Antibody changes against a Curtobacterium immunity protein

Our target is a contact-dependent growth inhibition system immunity protein from an unclassified Curtobacterium.

Here is the target, whose residues carry no prefix: MKPSLERLRELGALAPHVYDFLAAYFNYDWDLDYADAESLYADSLDRLRPTARDQYVAEARLLERELPDDESVLEYIYWVGAAIDFEGDFGVSPVEWLRGLVERLEHPRPLPSDHRESSSG

Here is the starting antibody Fv, numbered sequentially along its heavy (H:) and light (L:) chains: VH: QVQLQQSGPRLVRPSQTLSLTCAISGDSVSSKKIFWSWIRQSPSRGLEWLGRTFYRNQWQNKYAVSVESRITVNPDTSRNQFTLQLNSVTPEDTALYYCARAPVGPPDDYGFDYWGQGTLVTVSS VL: QSALTQPASVSGSPGQSITISCTGTSSDVELSPIVHWYQQHPDKAPKVLLYEVDYRPSGVSSRFSGSKSGNTASLTISGLQAEDQADYHCQSLLLGFEDVFGGGTKLTVL

Computed backbone of the complex, before any changes:
């Protein structure tokens, strides 16, 4: 079911940090700044501090509950204005992409300083 | 270093438009992942966020509900500045007005990390 | 009134610890864990003091710390000093994409 504009605005207001992240990081030129979506997530989501991460997780889970099918996720991302090519950038459907966002927020990869400390001398 | 320099008239008559400018040095108004905001401060209401502009291929603005019918924030890339216009002012709009910068999203969500010097605007006849 | 409530004033003596609260004002306003604190001396713009409840940026004294429990965030200043006399503001992003500041707290060092 295609959500109304009013519903999209309502969901954005309930998930404002995720909204701002998607709008800012997946700008039209994001693939000039990042080699791929993995490197974008490494520079952003993986670096969230635990307190802020809890909020991003809560918002992303809300979106997953309220956007249950490909059409609703697609319309939300289009309304946000995020330049996400679900198949090209992630190799997944819109719903699978949203599930992956929640998964990455819940299970971040190691911080760069931990990586640097283990590899540098 | 990032600096925000404000300018604009300090006295505005009721029903007119308040207009302020924030000039940016050390950064660009079209920088990705940065919100450029206007905030005001009065003894009765404290700090009050008014709205922001944000560049992503095109300009996107968000405004506080309390002023959304009267406010416009205008970026100007050629002069590297952004302006506040507040229409139909009343004495209740008398306040110290600030422009401010905020990084967006992780890990740079530091709130408002750079502020202008402030402009006290009096709305009175 | 602001959707975030702070006490209007707090006082303490040098060396004491004091706490300033920031609470969502209604059941419709839920305080996000992404809460920032600002210090403002007279005639100066606010300066960010703490990010995201408890993250202290470089250059801010370790005497400043933050916490959150339920719908209340707290700023604690230990070892109170004369230069801590200032206004303190909390800020959070609430529903509708509005950055909202608390009403502010004037700290007096006796």
């Amino acid at each position: 079911m295609k959500p109304s504009l009013e519903r999209l605005r309502e969901l954005g207001a309930l998930a404002p940090h995720v909204y701002d992240f998607l709008a800012a990081y997946f700008n039209y030129d994001w693939d000039l700044d990042y080699a791929d979506a993995e490197s974008l997530y490494a520079d952003s989501l993986d670096r969230l501090r635990p307190t802020a991460r809890d909020q991003y997780v809560a918002e992303a889970r809300l979106l997953e509950r309220e956007l249950p099918d490909d059409e609703s996720v697609l319309e939300y991302i289009y309304w946000v204005g995020a330049a996400i090519d679900f198949e090209g950038d992630f190799g997944v459907s819109p719903v699978e992409w949203l599930r992956g966002l929640v998964e990455r927020l819940e299970h971040p990869r190691p911080l760069p300083s931990d990586h640097r400390e283990s590899s540098s001398g | 270093q990032v600096q925000l320099q404000q300018s604009g008239p300090r006295l505005v008559r009721p029903s007119q438009t308040l207009s302020l400018t924030c000039a940016i040095s050390g950064d660009s108004v079209s920088s990705k992942k940065i919100f450029w905001s206007w905030i005001r401060q009065s003894p009765s209401r404290g700090l009050e966020w008014l709205g922001r502009t944000f560049y992503r291929n095109q300009w996107q603005n968000k405004y506080a509900v309390s002023v959304e019918s009267r406010i416009t924030v205008n970026p100007d890339t050629s002069r590297n500045q952004f302006t506040l216009q507040l229409n139909s002012v009343t004495p209740e709009d008398t306040a110290l007005y600030y422009c401010a910068r905020a990084p967006v999203g992780p890990p740079d969500d530091y709130g408002f990390d750079y502020w202008g010097q402030g402009t006290l605007v009096t709305v009175s006849s | 009134q602001s959707a975030l409530t702070q006490p209007a004033s707090v006082s303490g003596s040098p060396g004491q610890s004091i706490t300033i609260s920031c609470t969502g004002t209604s059941s419709d306003v839920e305080l996000s864990p992404i809460v920032h604190w600002y210090q403002q001396h007279p005639d100066k713009a606010p300066k960010v003091l703490l990010y995201e409840v408890d993250y202290r940026p470089s250059g801010v004294s370790s005497r400043f710390s933050g916490s959150k429990s339920g719908n209340t965030a707290s700023l604690t200043i230990s070892g109170l000093q004369a230069e801590d006399q200032a206004d303190y503001h909390c800020q959070s992003l609430l529903l509708g994409f509005e950055d909202v500041f608390g009403g502010g707290t004037k700290l007096t060092v006796l």

All the structures and outcomes come from computation, with nothing measured in the laboratory.

We begin with L:L95I + L:G96Q in CDR-L3, and the design ranks lower than the start. L:Leu95 rests against the target's Leu14, whereas isoleucine, branched closer to the backbone, only grazes Ala13. L:Gln96 brushes Ala13 just as the glycine does, so a hydrophobic contact seems to be lost without compensation.

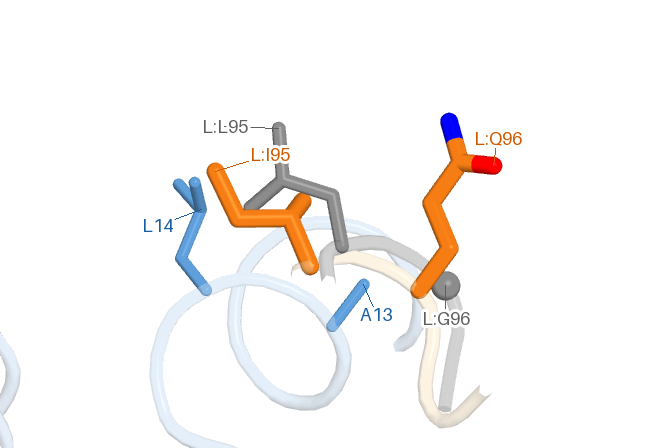
L:L95I + L:G96Q beside Ala13 and Leu14, with old side chains gray, new ones orange and target residues blue. The close-ups each come from a single predicted structure, whose polar contacts are dashed; a bond that most other predictions lack is treated as absent in the text.

Next, H:P107Y + L:I34Y + L:F97Y is predicted to impair binding severely. Originally, H:Pro107 meets Arg47, L:Ile34 nestles among His17, Ala52, Gln55 and Tyr56, and L:Phe97 covers Gly12, Ala13, Pro16 and Tyr19. These sites may lack room for tyrosine, but the variant cannot be placed reliably, and we cannot single out a change.

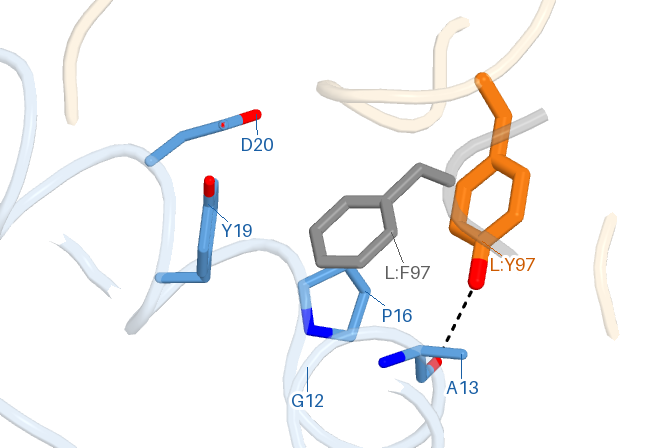
L:F97Y with target residues Gly12, Ala13, Pro16, Tyr19 and Asp20.

With H:K33I + H:R56L, the modelled interaction gets much weaker. H:Lys33 lies along Ala24 and Tyr25 and hydrogen-bonds to Tyr34, while H:Arg56 lies against Ala23 and Asn27 and bonds to the Gly81 backbone. Hydrocarbon side chains cannot supply those bonds, a plausible cause, although there is no dependable structure to inspect.

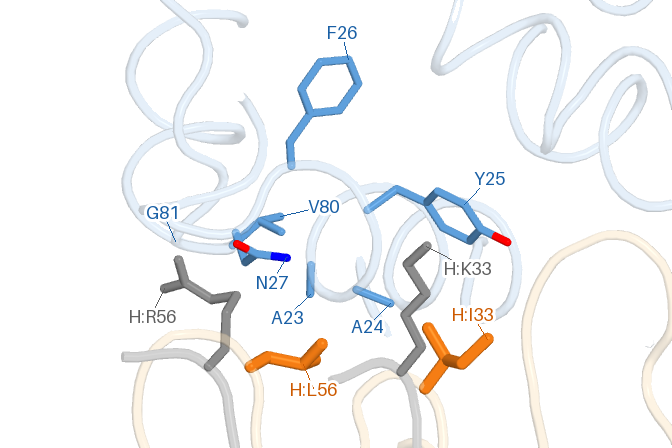
H:K33I + H:R56L near target residues Ala23 to Asn27, Val80 and Gly81.

The step H:N57S + H:P106N + L:L93T is expected to hurt. In CDR-H3, H:Pro106 occupies a largely hydrophobic site formed by Phe21, Ser44, Leu48 and Tyr56, but polar asparagine merely skims Tyr25. L:Thr93 gives up leucine's packing against Pro16 and His17, and H:Ser57 stays on Tyr28 without bonding to its backbone. A new salt bridge from H:Asp108 to Arg47 apparently cannot compensate.

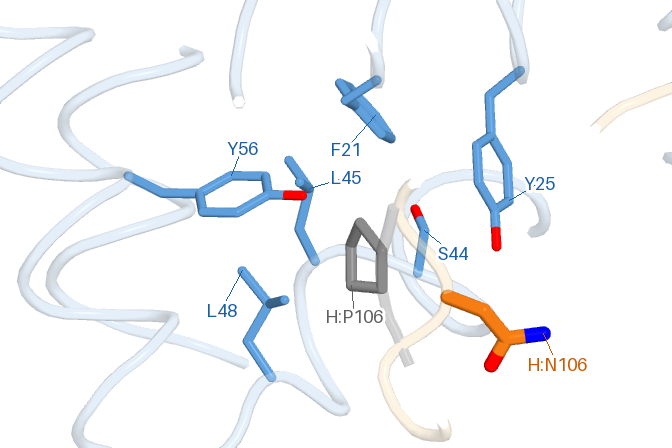
H:P106N among the target's Phe21, Tyr25, Ser44, Leu48 and Tyr56.

Now take H:G105W + L:Y55E, which ranks far lower. L:Glu55 keeps the tyrosine's contact with Arg49 and adds a salt bridge, which looks favorable. H:Trp105 trades glycine's faint contact with Tyr56 for one with Tyr25, and L:Ile34 leaves Tyr56. These contacts hardly explain so large a drop; perhaps CDR-H3 needs glycine's flexibility.

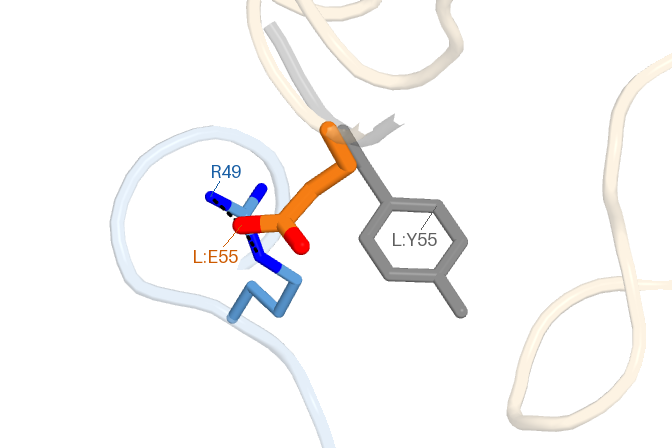
L:Y55E beside the target's Arg49.

L:E52L + L:F97R weakens the modelled interaction. In CDR-L2, L:Glu52 holds Arg49 through a salt bridge and a backbone hydrogen bond; leucine only leans on Arg49 and Ala52, though L:Tyr51 now bonds to the arginine. L:Arg97 pairs with Asp20 but uncovers Gly12 and Ala13. Either loss could outweigh the gains, and the starting design is still the current lead.

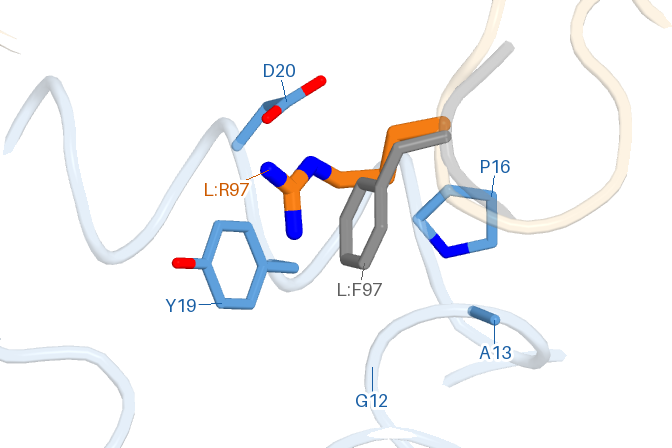
L:F97R with the target's Gly12, Ala13, Pro16, Tyr19 and Asp20.

We turn to H:N57Y + H:D108Y, which is predicted to improve binding and becomes the current lead. H:Asp108 has no stable partner, whereas tyrosine lies against Arg49, and aromatic rings suit arginine's flat, charged end. H:Tyr57 still touches Tyr28 but loses the bond to its backbone. That makes H:Tyr108 the likelier contributor, though neither change is tested alone.

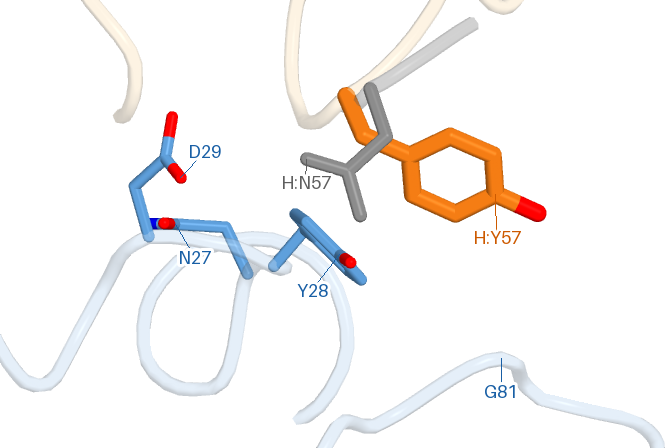
H:N57Y near target residues Asn27, Tyr28, Asp29 and Gly81.

On that background, H:Y110F + L:L93G is expected to hurt badly. In the current lead, H:Tyr110 contacts His17 and hydrogen-bonds to Asp20, and L:Leu93 covers Pro16 and His17. Neither replacement keeps a lasting contact, and the antibody shifts, taking H:Phe35 off Asp20. Removing the hydroxyl and the leucine side chain together probably undermines the hold on this helix.

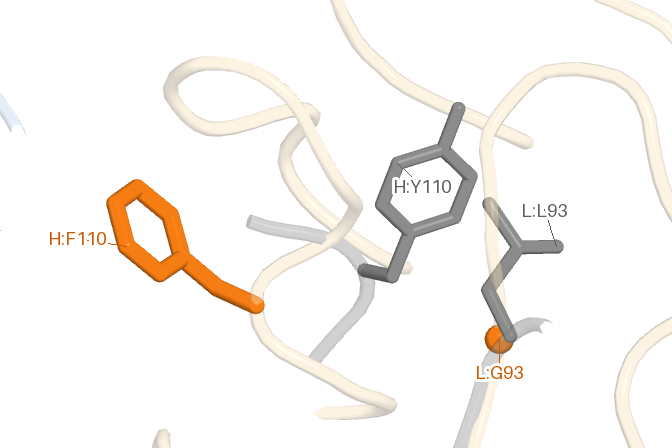
H:Y110F + L:L93G, with the previous binder superimposed on the new pose.

After L:P33L + L:E98Q, the modelled interaction gets stronger, and we carry both changes forward. In CDR-L1, L:Pro33 touches Gln55; leucine also reaches the target's Asp54 and makes a backbone hydrogen bond to Gln55. A longer side chain and a backbone freed from proline's ring may account for this. L:Gln98, like the glutamate, has no regular partner, but could act indirectly.

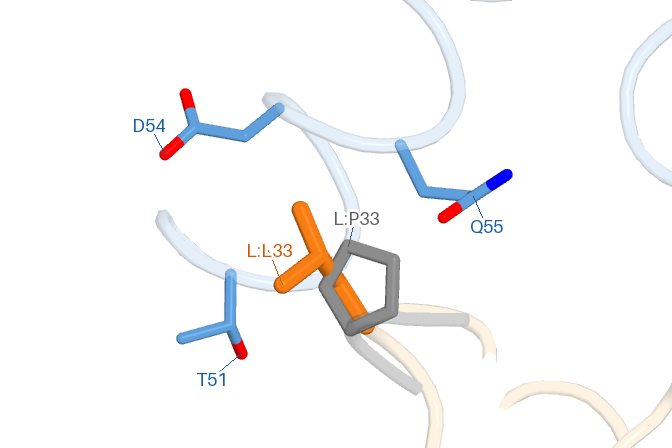
L:P33L beside the target's Thr51, Asp54 and Gln55.

Back in CDR-L3, L:L93F + L:G96L ranks far below the current lead. Phenylalanine preserves the contacts with Pro16 and His17, but L:Leu96 loses glycine's backbone-to-backbone bond with Ala13. Farther away, H:Arg52 parts from Asp20, and H:Phe54 from Ala23 and Ala24. Added bulk in this loop may keep the antibody from settling along the helix.

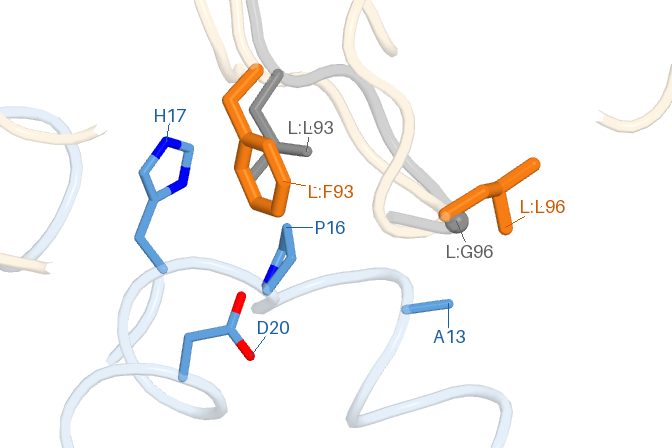
L:L93F + L:G96L with target residues Ala13, Pro16, His17 and Asp20.

The pair H:Q60W + L:R56T is predicted to impair binding. H:Gln60 lightly touches Tyr19, Ala23 and Val80, which tryptophan fails to do, and neither L:Arg56 nor its replacement engages the target consistently. H:Lys32 leaves Asn27 while H:Lys33 picks up Ala24. Such small differences offer no clear explanation.

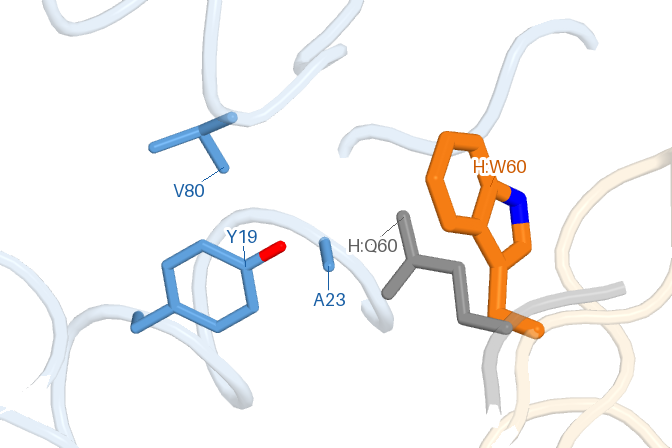
H:Q60W near the target's Tyr19, Ala23 and Val80.

Then comes H:Y57N + H:Q58F + L:D99E, which ranks higher and takes over as the current lead. The restored H:Asn57 in CDR-H2 hydrogen-bonds to the Tyr28 backbone and to Asp29, so a small amide appears well matched to this target loop. H:Pro106 also regains Phe21 and its backbone bond to Tyr25. The other changed positions make no persistent contact before or after, yet we cannot exclude a contribution from them.

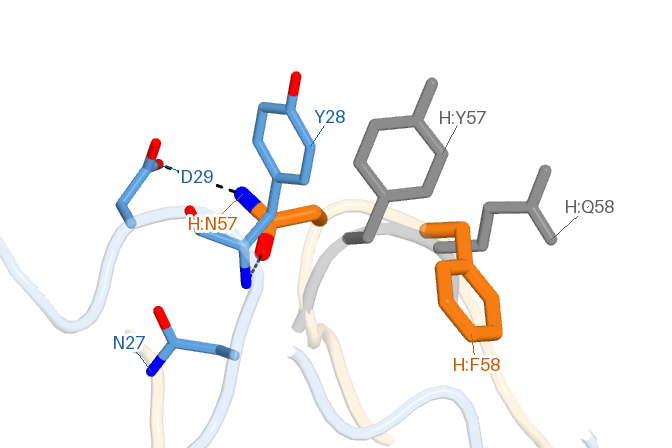
H:Y57N + H:Q58F beside target residues Asn27, Tyr28 and Asp29.

With H:P106G + L:L93F, predicted binding is essentially unchanged, and we keep the current lead. Glycine abandons proline's hydrophobic site but bonds through its backbone to Tyr56, while L:Phe93 keeps His17 and loses Pro16. H:Pro107 gains a backbone bond to Arg49 and H:Tyr108 bonds to Asp43, as other links to Arg49 disappear. The rearranged loop seems to offset the losses.

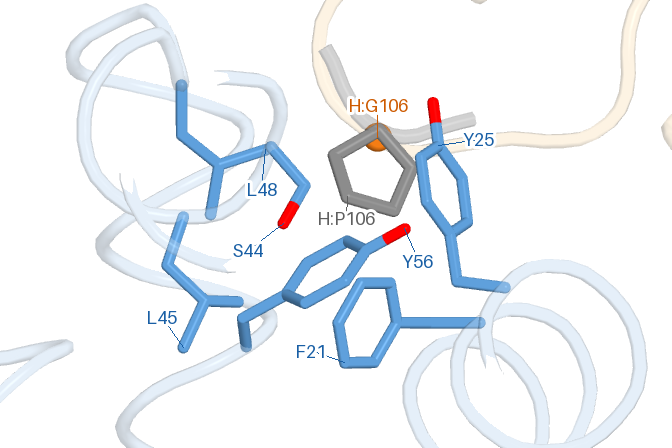
H:P106G among target residues Phe21, Tyr25, Ser44, Leu48 and Tyr56.

H:F35Y + H:R52E makes the modelled interaction much weaker. H:Tyr35 adds a hydrogen bond to phenylalanine's contact with Asp20, but H:Glu52 loses arginine's salt bridge to that residue. H:Lys62 pairs with Asp20 instead, while H:Phe54 comes off Ala23 and Ala24. Placing a negative charge near the aspartate is the likely problem.

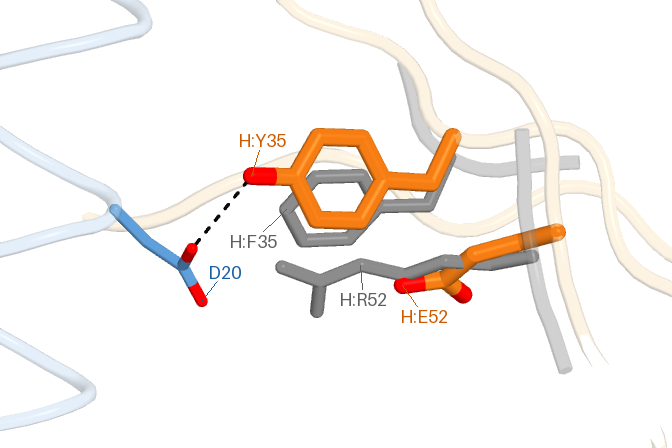
H:F35Y + H:R52E around the target's Asp20.

The combination H:R52Y + L:E30Q + L:E52D is expected to hurt and is not kept. H:Tyr52 scarcely reaches Asp20, so arginine's salt bridge is gone. L:Asp52 still touches Arg49 but loses glutamate's salt bridge and backbone bond, suggesting that length matters alongside charge. L:Gln30 gives up only a glancing contact with Ala58.

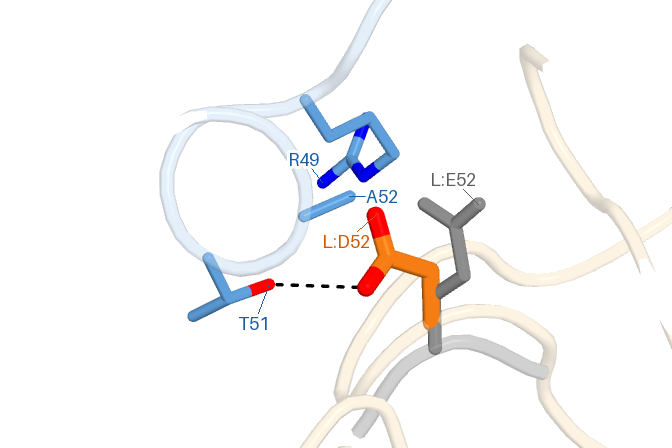
L:E52D beside the target's Arg49, Thr51 and Ala52.

The best design overall ranks far above the start: VH: QVQLQQSGPRLVRPSQTLSLTCAISGDSVSSKKIFWSWIRQSPSRGLEWLGRTFYRNFWQNKYAVSVESRITVNPDTSRNQFTLQLNSVTPEDTALYYCARAPVGPPYDYGFDYWGQGTLVTVSS VL: QSALTQPASVSGSPGQSITISCTGTSSDVELSLIVHWYQQHPDKAPKVLLYEVDYRPSGVSSRFSGSKSGNTASLTISGLQAEDQADYHCQSLLLGFQEVFGGGTKLTVL

It carries H:Q58F + H:D108Y + L:P33L + L:E98Q + L:D99E. Its interface is predicted with confidence, although the earlier contacts of L:Leu33 do not appear in it.

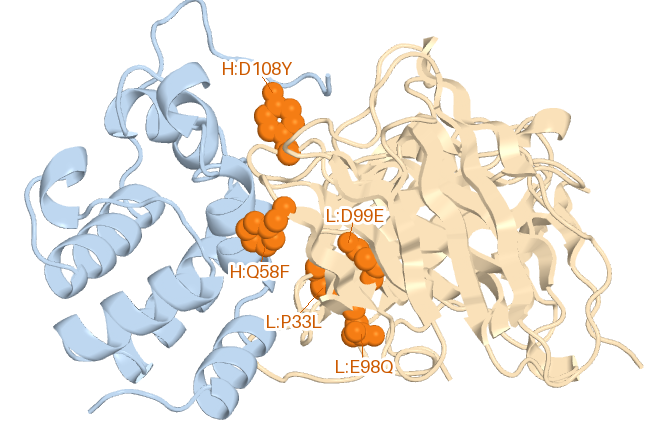
The whole final complex, with the target pale blue, the binder pale orange and side chains that differ from the start as orange spheres.

So what does this target want? The predictions favor complementary charges at Asp20 and Arg49, each with aromatic support. Asp20 takes positive H:Arg52 alongside H:Phe35. Arg49 takes acidic L:Glu52 and L:Asp54, with the rings of L:Tyr55 and H:Tyr108.

Along the target's helices, they favor well-fitting hydrophobic side chains at H:Phe54, H:Val104, L:Ile34, L:Leu93, L:Leu95 and L:Phe97, with L:Gly96 allowing a close backbone approach. H:Pro106 fills the site by Phe21, although glycine is tolerated there in one combination. Toward the target's loops, they favor hydrogen-bonding side chains at H:Lys33, H:Arg56 and H:Asn57.

Because the changes come in groups, the warnings are inferences: the predictions argue against breaking those salt bridges, replacing hydrogen-bond donors with hydrocarbon, shrinking L:Leu93, or adding bulk at H:Gly105 and L:Gly96.